Student: The target is an acylphosphatase from Alphaproteobacteria, with this sequence: MPETAIHVYIEGRVQGVWFRGWTQKQAVKLGLSGWVRNLSDGRVEAVFAGEPAKVDTMLSLCRKGPPLARVDNITTSETDAPAGAGFETRPTT

The starting binder is this nanobody, numbered sequentially along its chain: QVQLQESGGGLVQPGGSLRLSCAASGRISSNNYMSWFRQAPGKEREFVAVATSSGGDTFYADSVQGRFTVSRDDAKNTVYLQMNSLKPEDTAVYYCAILDVRGRPSDKFYWGQGTQVTVSA

Predicted complex (target, then binder):
């Protein structure tokens, strides 16, 4: 069963609106590994790794985000799966 | 234009309860999200709870799930936060926030001035 890892940058009203916590909840429900964090420039950055269909679902969910978010743009690229299991929230950088 | 005023904060012992209220003055569309955030000293403002206008759906941060209940009275343009089983970790300034959904990019996000909640022995 092939796995994929996708790196994303998410732009918009995406910080201070529960994006990181919501992302972790959704990723865990989908069985994805990876991480999410805020960037000091106002973006959210994440890596989603797992079954390709589940990663696609996660990306579709991110286009809307949690209820209070406004997602203006998502930039994606392929990446290597991060070490470790589960899905974590990382410190702002 | 739209102004939010929180009330109901105060000092309470661990295990106690408080009920916060936030009344909106001014016009808000029927499609809106009423929510609560909090900010503890030295920390970023964090999400607590949100109630949608449609269907009555509610969402909570994990740290408050099962202890806090958000509700709204649309006739009074008011959102409430019932906080039970309070812990010292809940000490923060609590902010009311309303997202007035008018269609992107015209959505408007309004914030209250905050009310202090202190949980201490």
């Amino acid at each position: 069963m092939p796995e994929t890892a996708i790196h994303v940058y998410i732009e918009g009203r995406v910080q201070g609106v529960w994006f990181r916590g919501w992302t972790q909840k959704q990723a865990v429900k989908l069985g994805l590994s990876g991480w999410v964090r805020n960037l000091s420039d106002g973006r959210v950055e994440a890596v989603f790794a797992g079954e390709p269909a589940k990663v696609d679902t996660m990306l579709s969910l991110c286009r809307k985000g949690p209820p209070l978010a406004r997602v203006d743009n998502i930039t994606t690229s392929e990446t290597d799966a991060p070490a470790g299991a589960g899905f974590e929230t990382r410190p702002t950088t | 234009q739209v102004q939010l005023q929180e009330s109901g904060g105060g000092l309470v012992q661990p295990g106690g309860s408080l009920r916060l209220s936030c009344a909106a003055s001014g016009r808000i569309s029927s499609n809106n999200y009423m929510s609560w955030f909090r900010q503890a000293p030295g920390k970023e403002r964090e999400f607590v709870a949100v109630a949608t206008s449609s269907g009555g759906d509610t969402f909570y941060a994990d740290s408050v799930q099962g202890r806090f209940t958000v509700s709204r009275d649309d006739a009074k343009n008011t959102v409430y936060l019932q906080m039970n089983s309070l812990k010292p970790e809940d000490t923060a300034v609590y902010y009311c926030a309303i997202l007035d959904v008018r269609g992107r990019p015209s959505d408007k996000f309004y914030w209250g001035q905050g009310t202090q909640v202190t949980v201490s022995a």

Where do they meet?

Tutor: The structures and binding outcomes here are all predictions, with no affinity measurements behind them. The target offers a hydrophobic patch made of loop residues W18, P67 and L68, flanked by positive charges: R13 and R70 on strands, R20 and K25 in a helix.

The binder covers that patch with Y33 in CDR1, V50 and F59 in CDR2, and framework residues F37 and F47. From CDR3, L99 and F109 lie against target R13 and L68, and R104 against target R70. Framework E44 and D62 form salt bridges with target R20 and K25, respectively. Each variant is built on the best design so far, called the reference, and compared with it.

Student: What does Y33W/S35G do in CDR1?

Tutor: It is predicted to bind worse. Binder Y33 rests on target P67 and L68, while S35 only grazes L68. The variant has no reliable pose. Tryptophan adds bulk and glycine loosens the backbone, and either could be responsible.

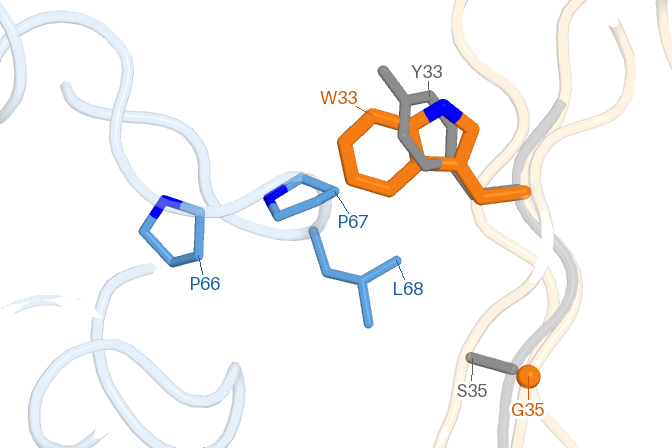
Y33W/S35G overlaid on the reference pose near target P66, P67 and L68, with old side chains gray, new ones orange and target residues blue. Here and below, any dashes link polar atoms that lie close in one sampled model; the text counts only contacts that most of the models share.

Student: And L99R in CDR3?

Tutor: Predicted affinity is far lower, and the model cannot place the binder with confidence. The replacement puts a positive charge where leucine meets target R13 and L68. In these surroundings, repulsion from R13 may outweigh anything arginine offers.

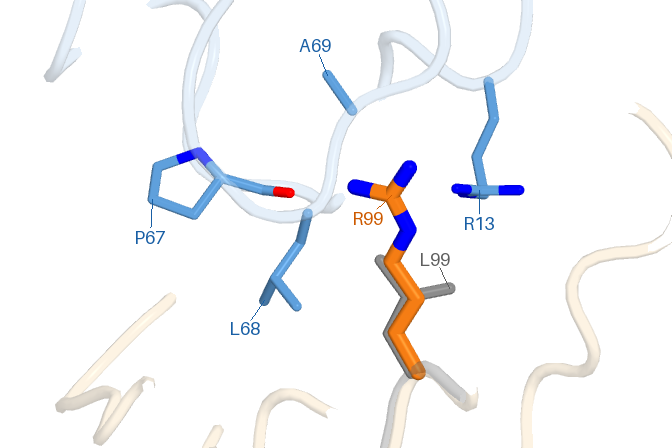
L99R overlaid on the reference pose, with target R13, P67, L68 and A69.

Student: What about F59K in CDR2?

Tutor: It is predicted to weaken binding greatly, leaving no dependable pose. The phenylalanine ring lies against target P67. Lysine probably covers proline poorly, and it brings positive charge to an already positive site.

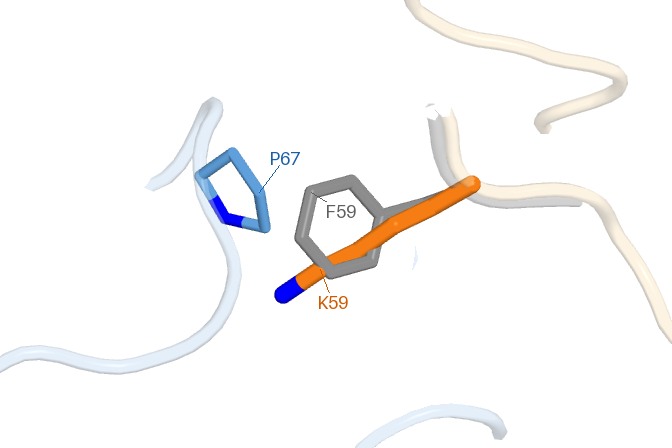
F59K overlaid on the reference pose beside target P67.

Student: How does Y33M/F59I fare?

Tutor: By the model, it is less likely to bind. Both aromatic rings touching target P67 become aliphatic side chains, and the pose turns uncertain. Staying hydrophobic does not seem sufficient, though the effects of the replacements cannot be separated.

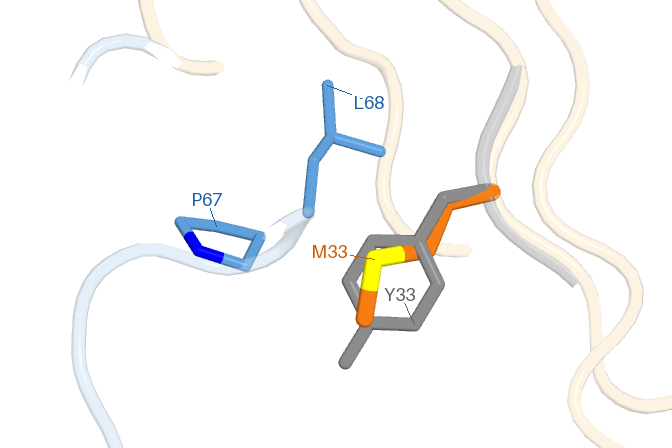
Y33M/F59I, with Y33M shown on the reference pose near target P67 and L68.

Student: What happens with R104T?

Tutor: Predicted affinity is about the same. Threonine touches target R70 as arginine does, and the backbone of binder Y60 gains a hydrogen bond to target K25. The long, charged side chain seems dispensable, but the starting design remains the reference.

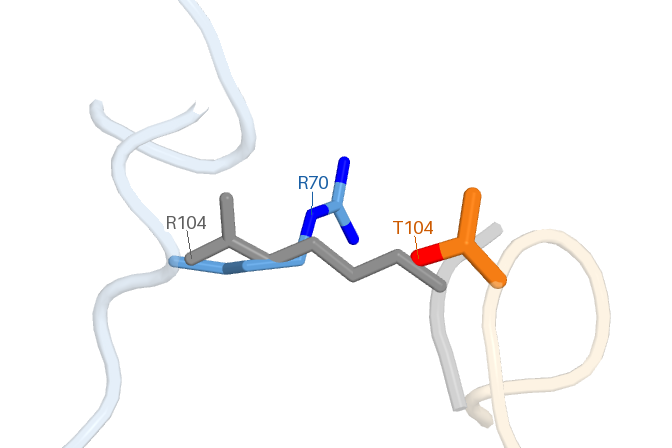
R104T beside target R70, with the old binder overlaid on the new pose.

Student: And S35Y/F59D?

Tutor: Predicted binding hardly changes, although the binder sits differently. Y35 leans on target W18, whereas serine just brushes L68. D59 touches W18 and hydrogen-bonds to it, in place of phenylalanine's contact with P67. This alternative fit brings no clear advantage and is not kept.

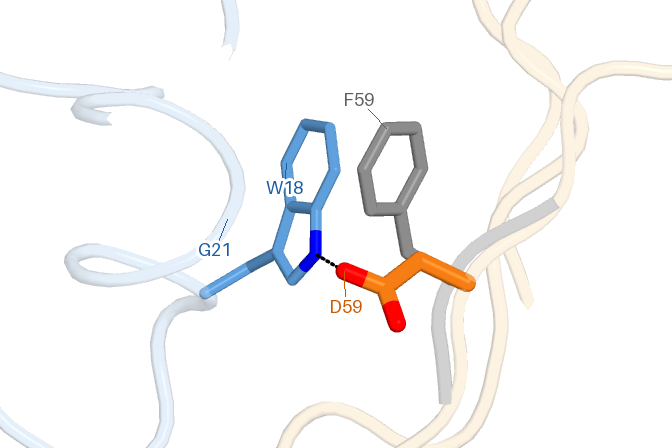
F59D near target W18 and G21, with the old binder overlaid on the new pose.

Student: What does L99F/R104Q give?

Tutor: This pair is predicted to bind worse. It puts a rigid ring where leucine meets target R13 and L68, and a neutral amide where arginine meets target R70. With no trustworthy pose, the contacts cannot explain the loss.

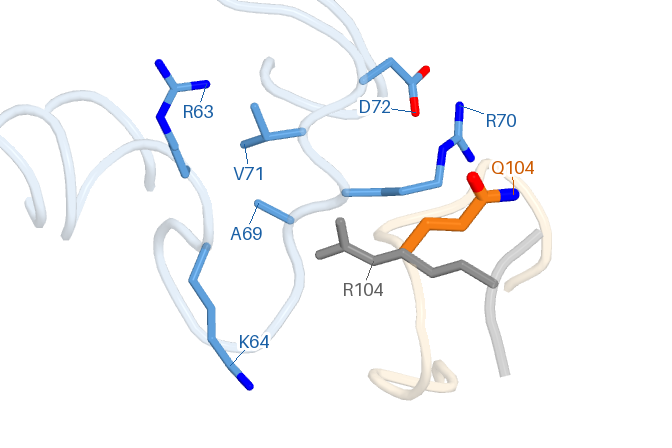
R104Q overlaid on the reference pose, with target residues including A69, R70 and V71.

Student: Suppose L99F is paired differently, as Y33N/L99F?

Tutor: Predicted affinity stays roughly level. F99 keeps leucine's contacts with target R13 and L68. N33 gives up tyrosine's contact with L68, but still touches P67 and hydrogen-bonds to its backbone. Binder S35, T52 and F59 also settle against target L68, P67 and W18, respectively. A gain may be offsetting a loss, and neither replacement is carried forward from this variant.

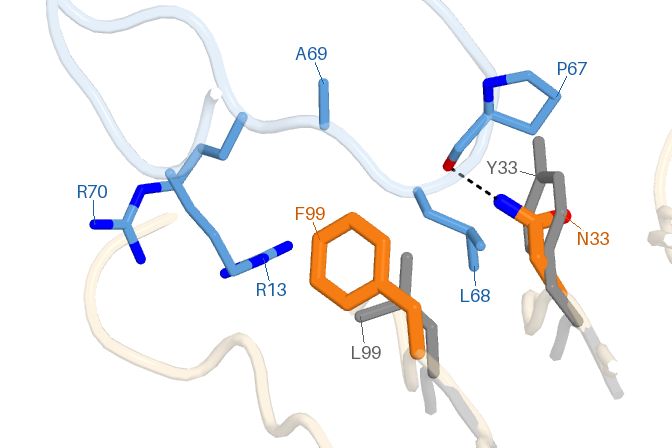
Y33N/L99F with target R13, P67, L68, A69 and R70.

Student: What about S35A alone?

Tutor: It is predicted to weaken binding, and the pose becomes unreliable. Serine's faint contact with target L68 does not explain that. Its hydroxyl might support the binder's own structure, but this is conjecture.

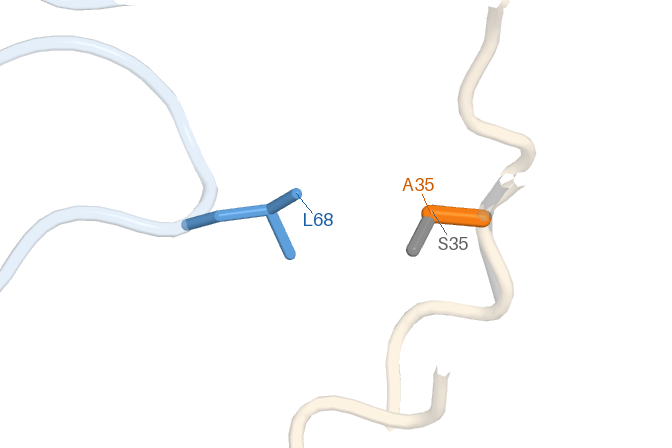
S35A overlaid on the reference pose beside target L68.

Student: And I28L/F59Y?

Tutor: This variant is predicted to bind better and becomes the reference. Position 28 in CDR1 has no stable contact with the target before or after. Y59 keeps a ring against target P67 while adding a hydroxyl. Its location makes it the likelier contributor, but the contacts reveal no cause and neither replacement is isolated.

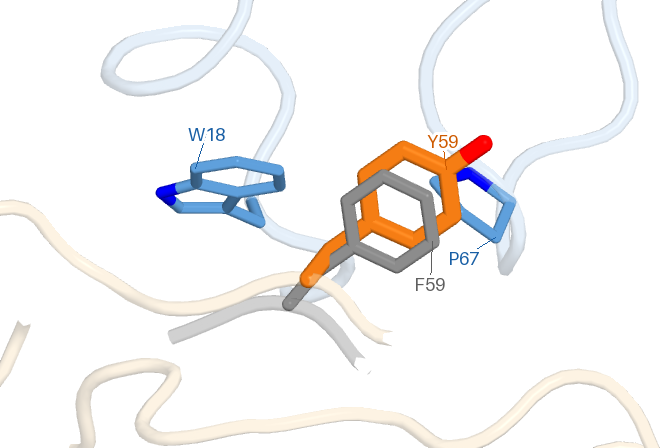
F59Y beside target W18 and P67.

Student: What comes of L99R/P105S/K108Y/F109L, all in CDR3?

Tutor: Predicted affinity is far higher, and all four replacements enter the reference. R99 still touches target L68, and now hydrogen-bonds to the backbone of P67 and A69, despite lying near the like charge of R13. L109 retains phenylalanine's contacts with target R13 and L68. Y108 skims R13, where lysine has no lasting contact, and position 105 makes no consistent contact either way.

Elsewhere, binder D107 gains a backbone hydrogen bond to target R13 and rests against R70, and binder F37 reaches target V17. Binder Y33 and V50 let go of L68, and binder R104 is no longer close to the positive charge of R70.

Since L99R alone is predicted to be so harmful, context matters. Perhaps removing the charge of K108 and reshaping the loop lets arginine reach the target's backbone oxygens, but no single replacement can take the credit.

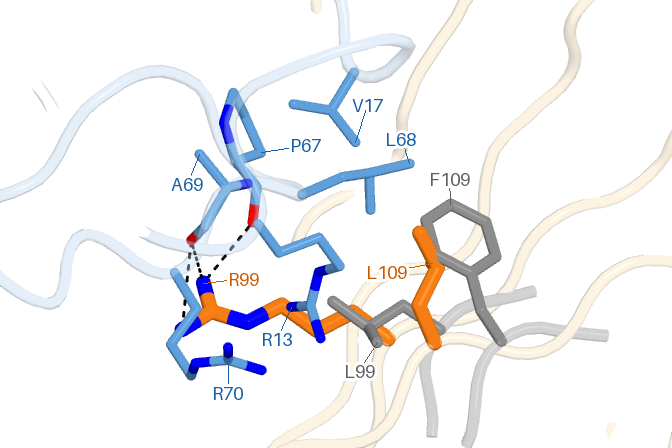
L99R and F109L with target R13, V17, P67, L68, A69 and R70.

Student: What does Y33N do by itself on this reference?

Tutor: It is predicted to strengthen binding, so it is kept. Tyrosine here only touches target P67, whereas asparagine also hydrogen-bonds to its backbone. Binder T52 gains contact with P67 too. The short amide seems well suited to reaching that backbone, and may leave room for its neighbor.

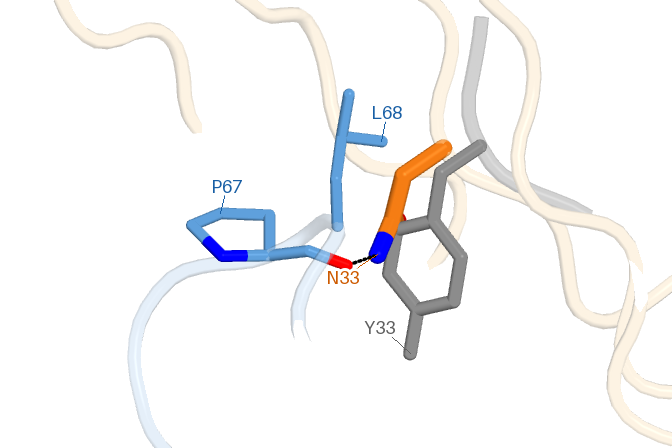
Y33N beside target P67 and L68.

Student: How about V50P/Y59L/R99G/L109E?

Tutor: By the model, it is much less likely to bind, and no convincing pose emerges. Glycine removes the side chain that reaches the backbone of target P67 and A69, and glutamate puts a charge beside hydrophobic L68. Binder V50 on P67 and Y59, by now on both W18 and P67, change as well. Any of these could contribute.

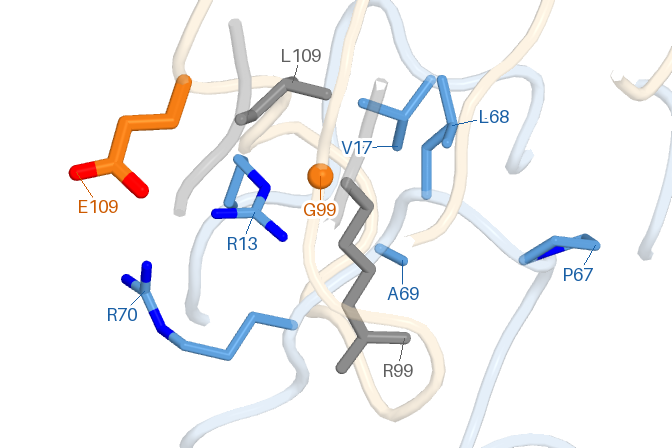
R99G and L109E overlaid on the reference pose, with target R13, V17, P67, L68, A69 and R70.

Student: And D107S in CDR3?

Tutor: This single replacement is predicted to bind far worse, with an uncertain pose. In the reference, D107 forms a salt bridge and a backbone hydrogen bond with target R13, and lies against R70. Serine cannot make the salt bridge. The negative charge probably anchors the loop, and may ease the repulsion between binder R99 and target R13.

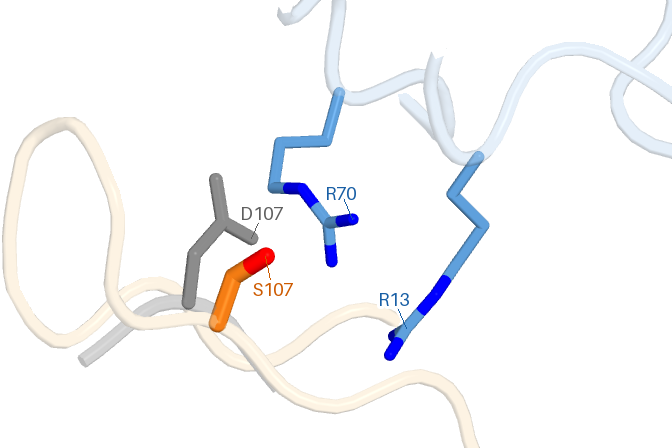
D107S beside target R13 and R70.

Student: What is the outcome of T52E/Y59M in CDR2?

Tutor: Predicted affinity is higher, making this the new reference. The partners stay the same: target P67 for E52, and W18 and P67 for M59. Flexible methionine may fit those rings well, and glutamate may suit the positive surroundings, though it shows no salt bridge. The contacts do not tell which matters.

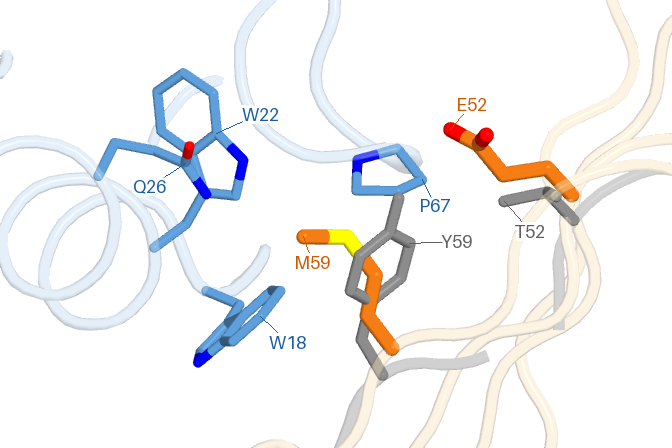
T52E/Y59M with target W18, W22, Q26 and P67.

Student: And N33I/S35D?

Tutor: The pair is predicted to weaken binding sharply, and the binder's placement becomes doubtful. Isoleucine cannot make asparagine's hydrogen bond to the backbone of target P67. Aspartate puts a charge where serine now sits against target L68. Both are plausible costs.

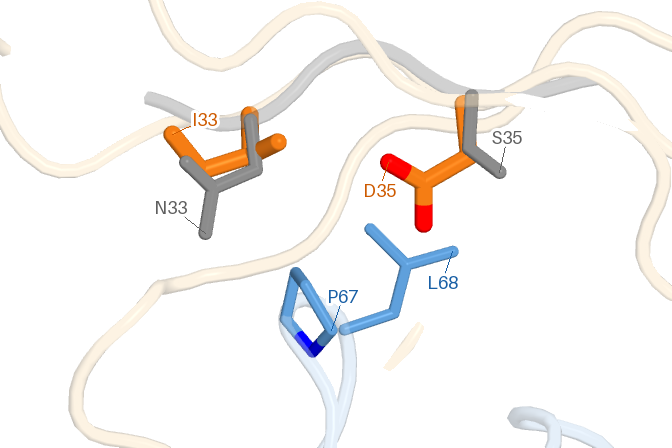
N33I/S35D overlaid on the reference pose near target P67 and L68.

Student: What about R99Y/D107E?

Tutor: Binding is predicted to be far worse, without a credible pose. Tyrosine is unlikely to reproduce arginine's hydrogen bonds to target P67 and A69. Glutamate keeps the negative charge, but its extra length may misalign it with target R13. Their separate effects are unknown.

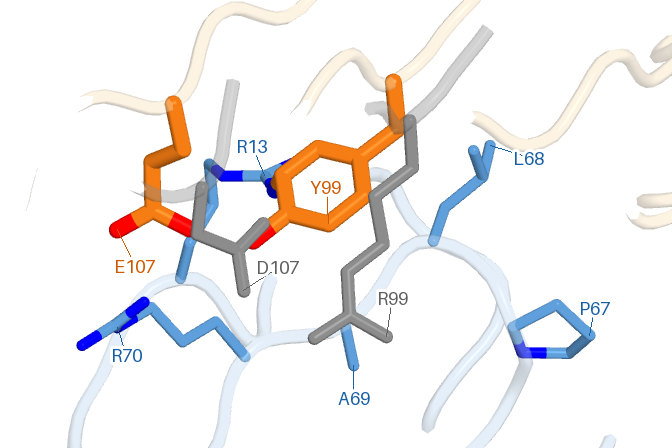
R99Y/D107E with target R13, P67, L68, A69 and R70.

Student: And N33L/M59F/R99L/L109A?

Tutor: Predicted affinity is much lower, and the pose is unresolved. The leucines cannot make the hydrogen bonds that binder N33 and R99 form with the target's backbone. Alanine offers less surface to target R13 and L68, and phenylalanine stiffens the side chain facing W18 and P67. The lost hydrogen bonds are a reasonable suspect, though not an isolated one.

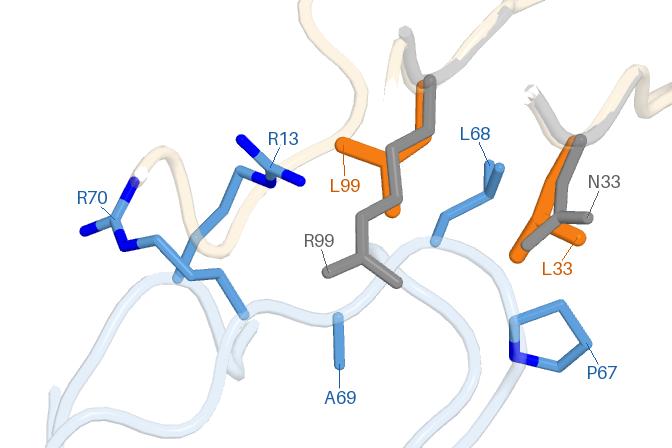
N33L and R99L overlaid on the reference pose, with target R13, P67, L68, A69 and R70.

Student: Which design is best overall?

Tutor: The one carrying I28L/Y33N/T52E/F59M/L99R/P105S/K108Y/F109L. It is predicted to bind far better than the start, with a confidently modelled interface. Its sequence is: QVQLQESGGGLVQPGGSLRLSCAASGRLSSNNNMSWFRQAPGKEREFVAVAESSGGDTMYADSVQGRFTVSRDDAKNTVYLQMNSLKPEDTAVYYCAIRDVRGRSSDYLYWGQGTQVTVSA

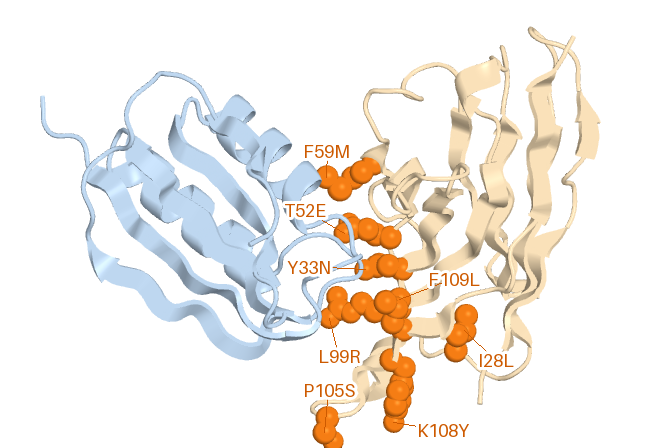
The whole final complex, with the target pale blue, the binder pale orange and side chains that differ from the start as orange spheres.

Student: So what does this target want from a binder?

Tutor: The predictions favor hydrophobic cover for the target's patch, combined with hydrogen bonds to its backbone. Binder F37, F47, V50, M59 and L109 cover target V17, W18, P67 and L68, helped by small S35 and by E52. A short amide at binder position 33 reaches the backbone of P67. Arginine at 99 reaches that of P67 and A69, but is favored only alongside the other CDR3 replacements.

Around the patch, they favor acidic side chains facing the target's positive charges, with the clearest evidence for binder D107 against target R13. Binder E44 and D62 also pair with target R20 and K25, though neither is varied.

They argue against serine at binder position 107, lysine at 59, alanine at 35, and arginine at 99 in the original loop. Combinations that replace N33 or R99 with side chains unable to keep their hydrogen bonds also have much lower predicted affinity.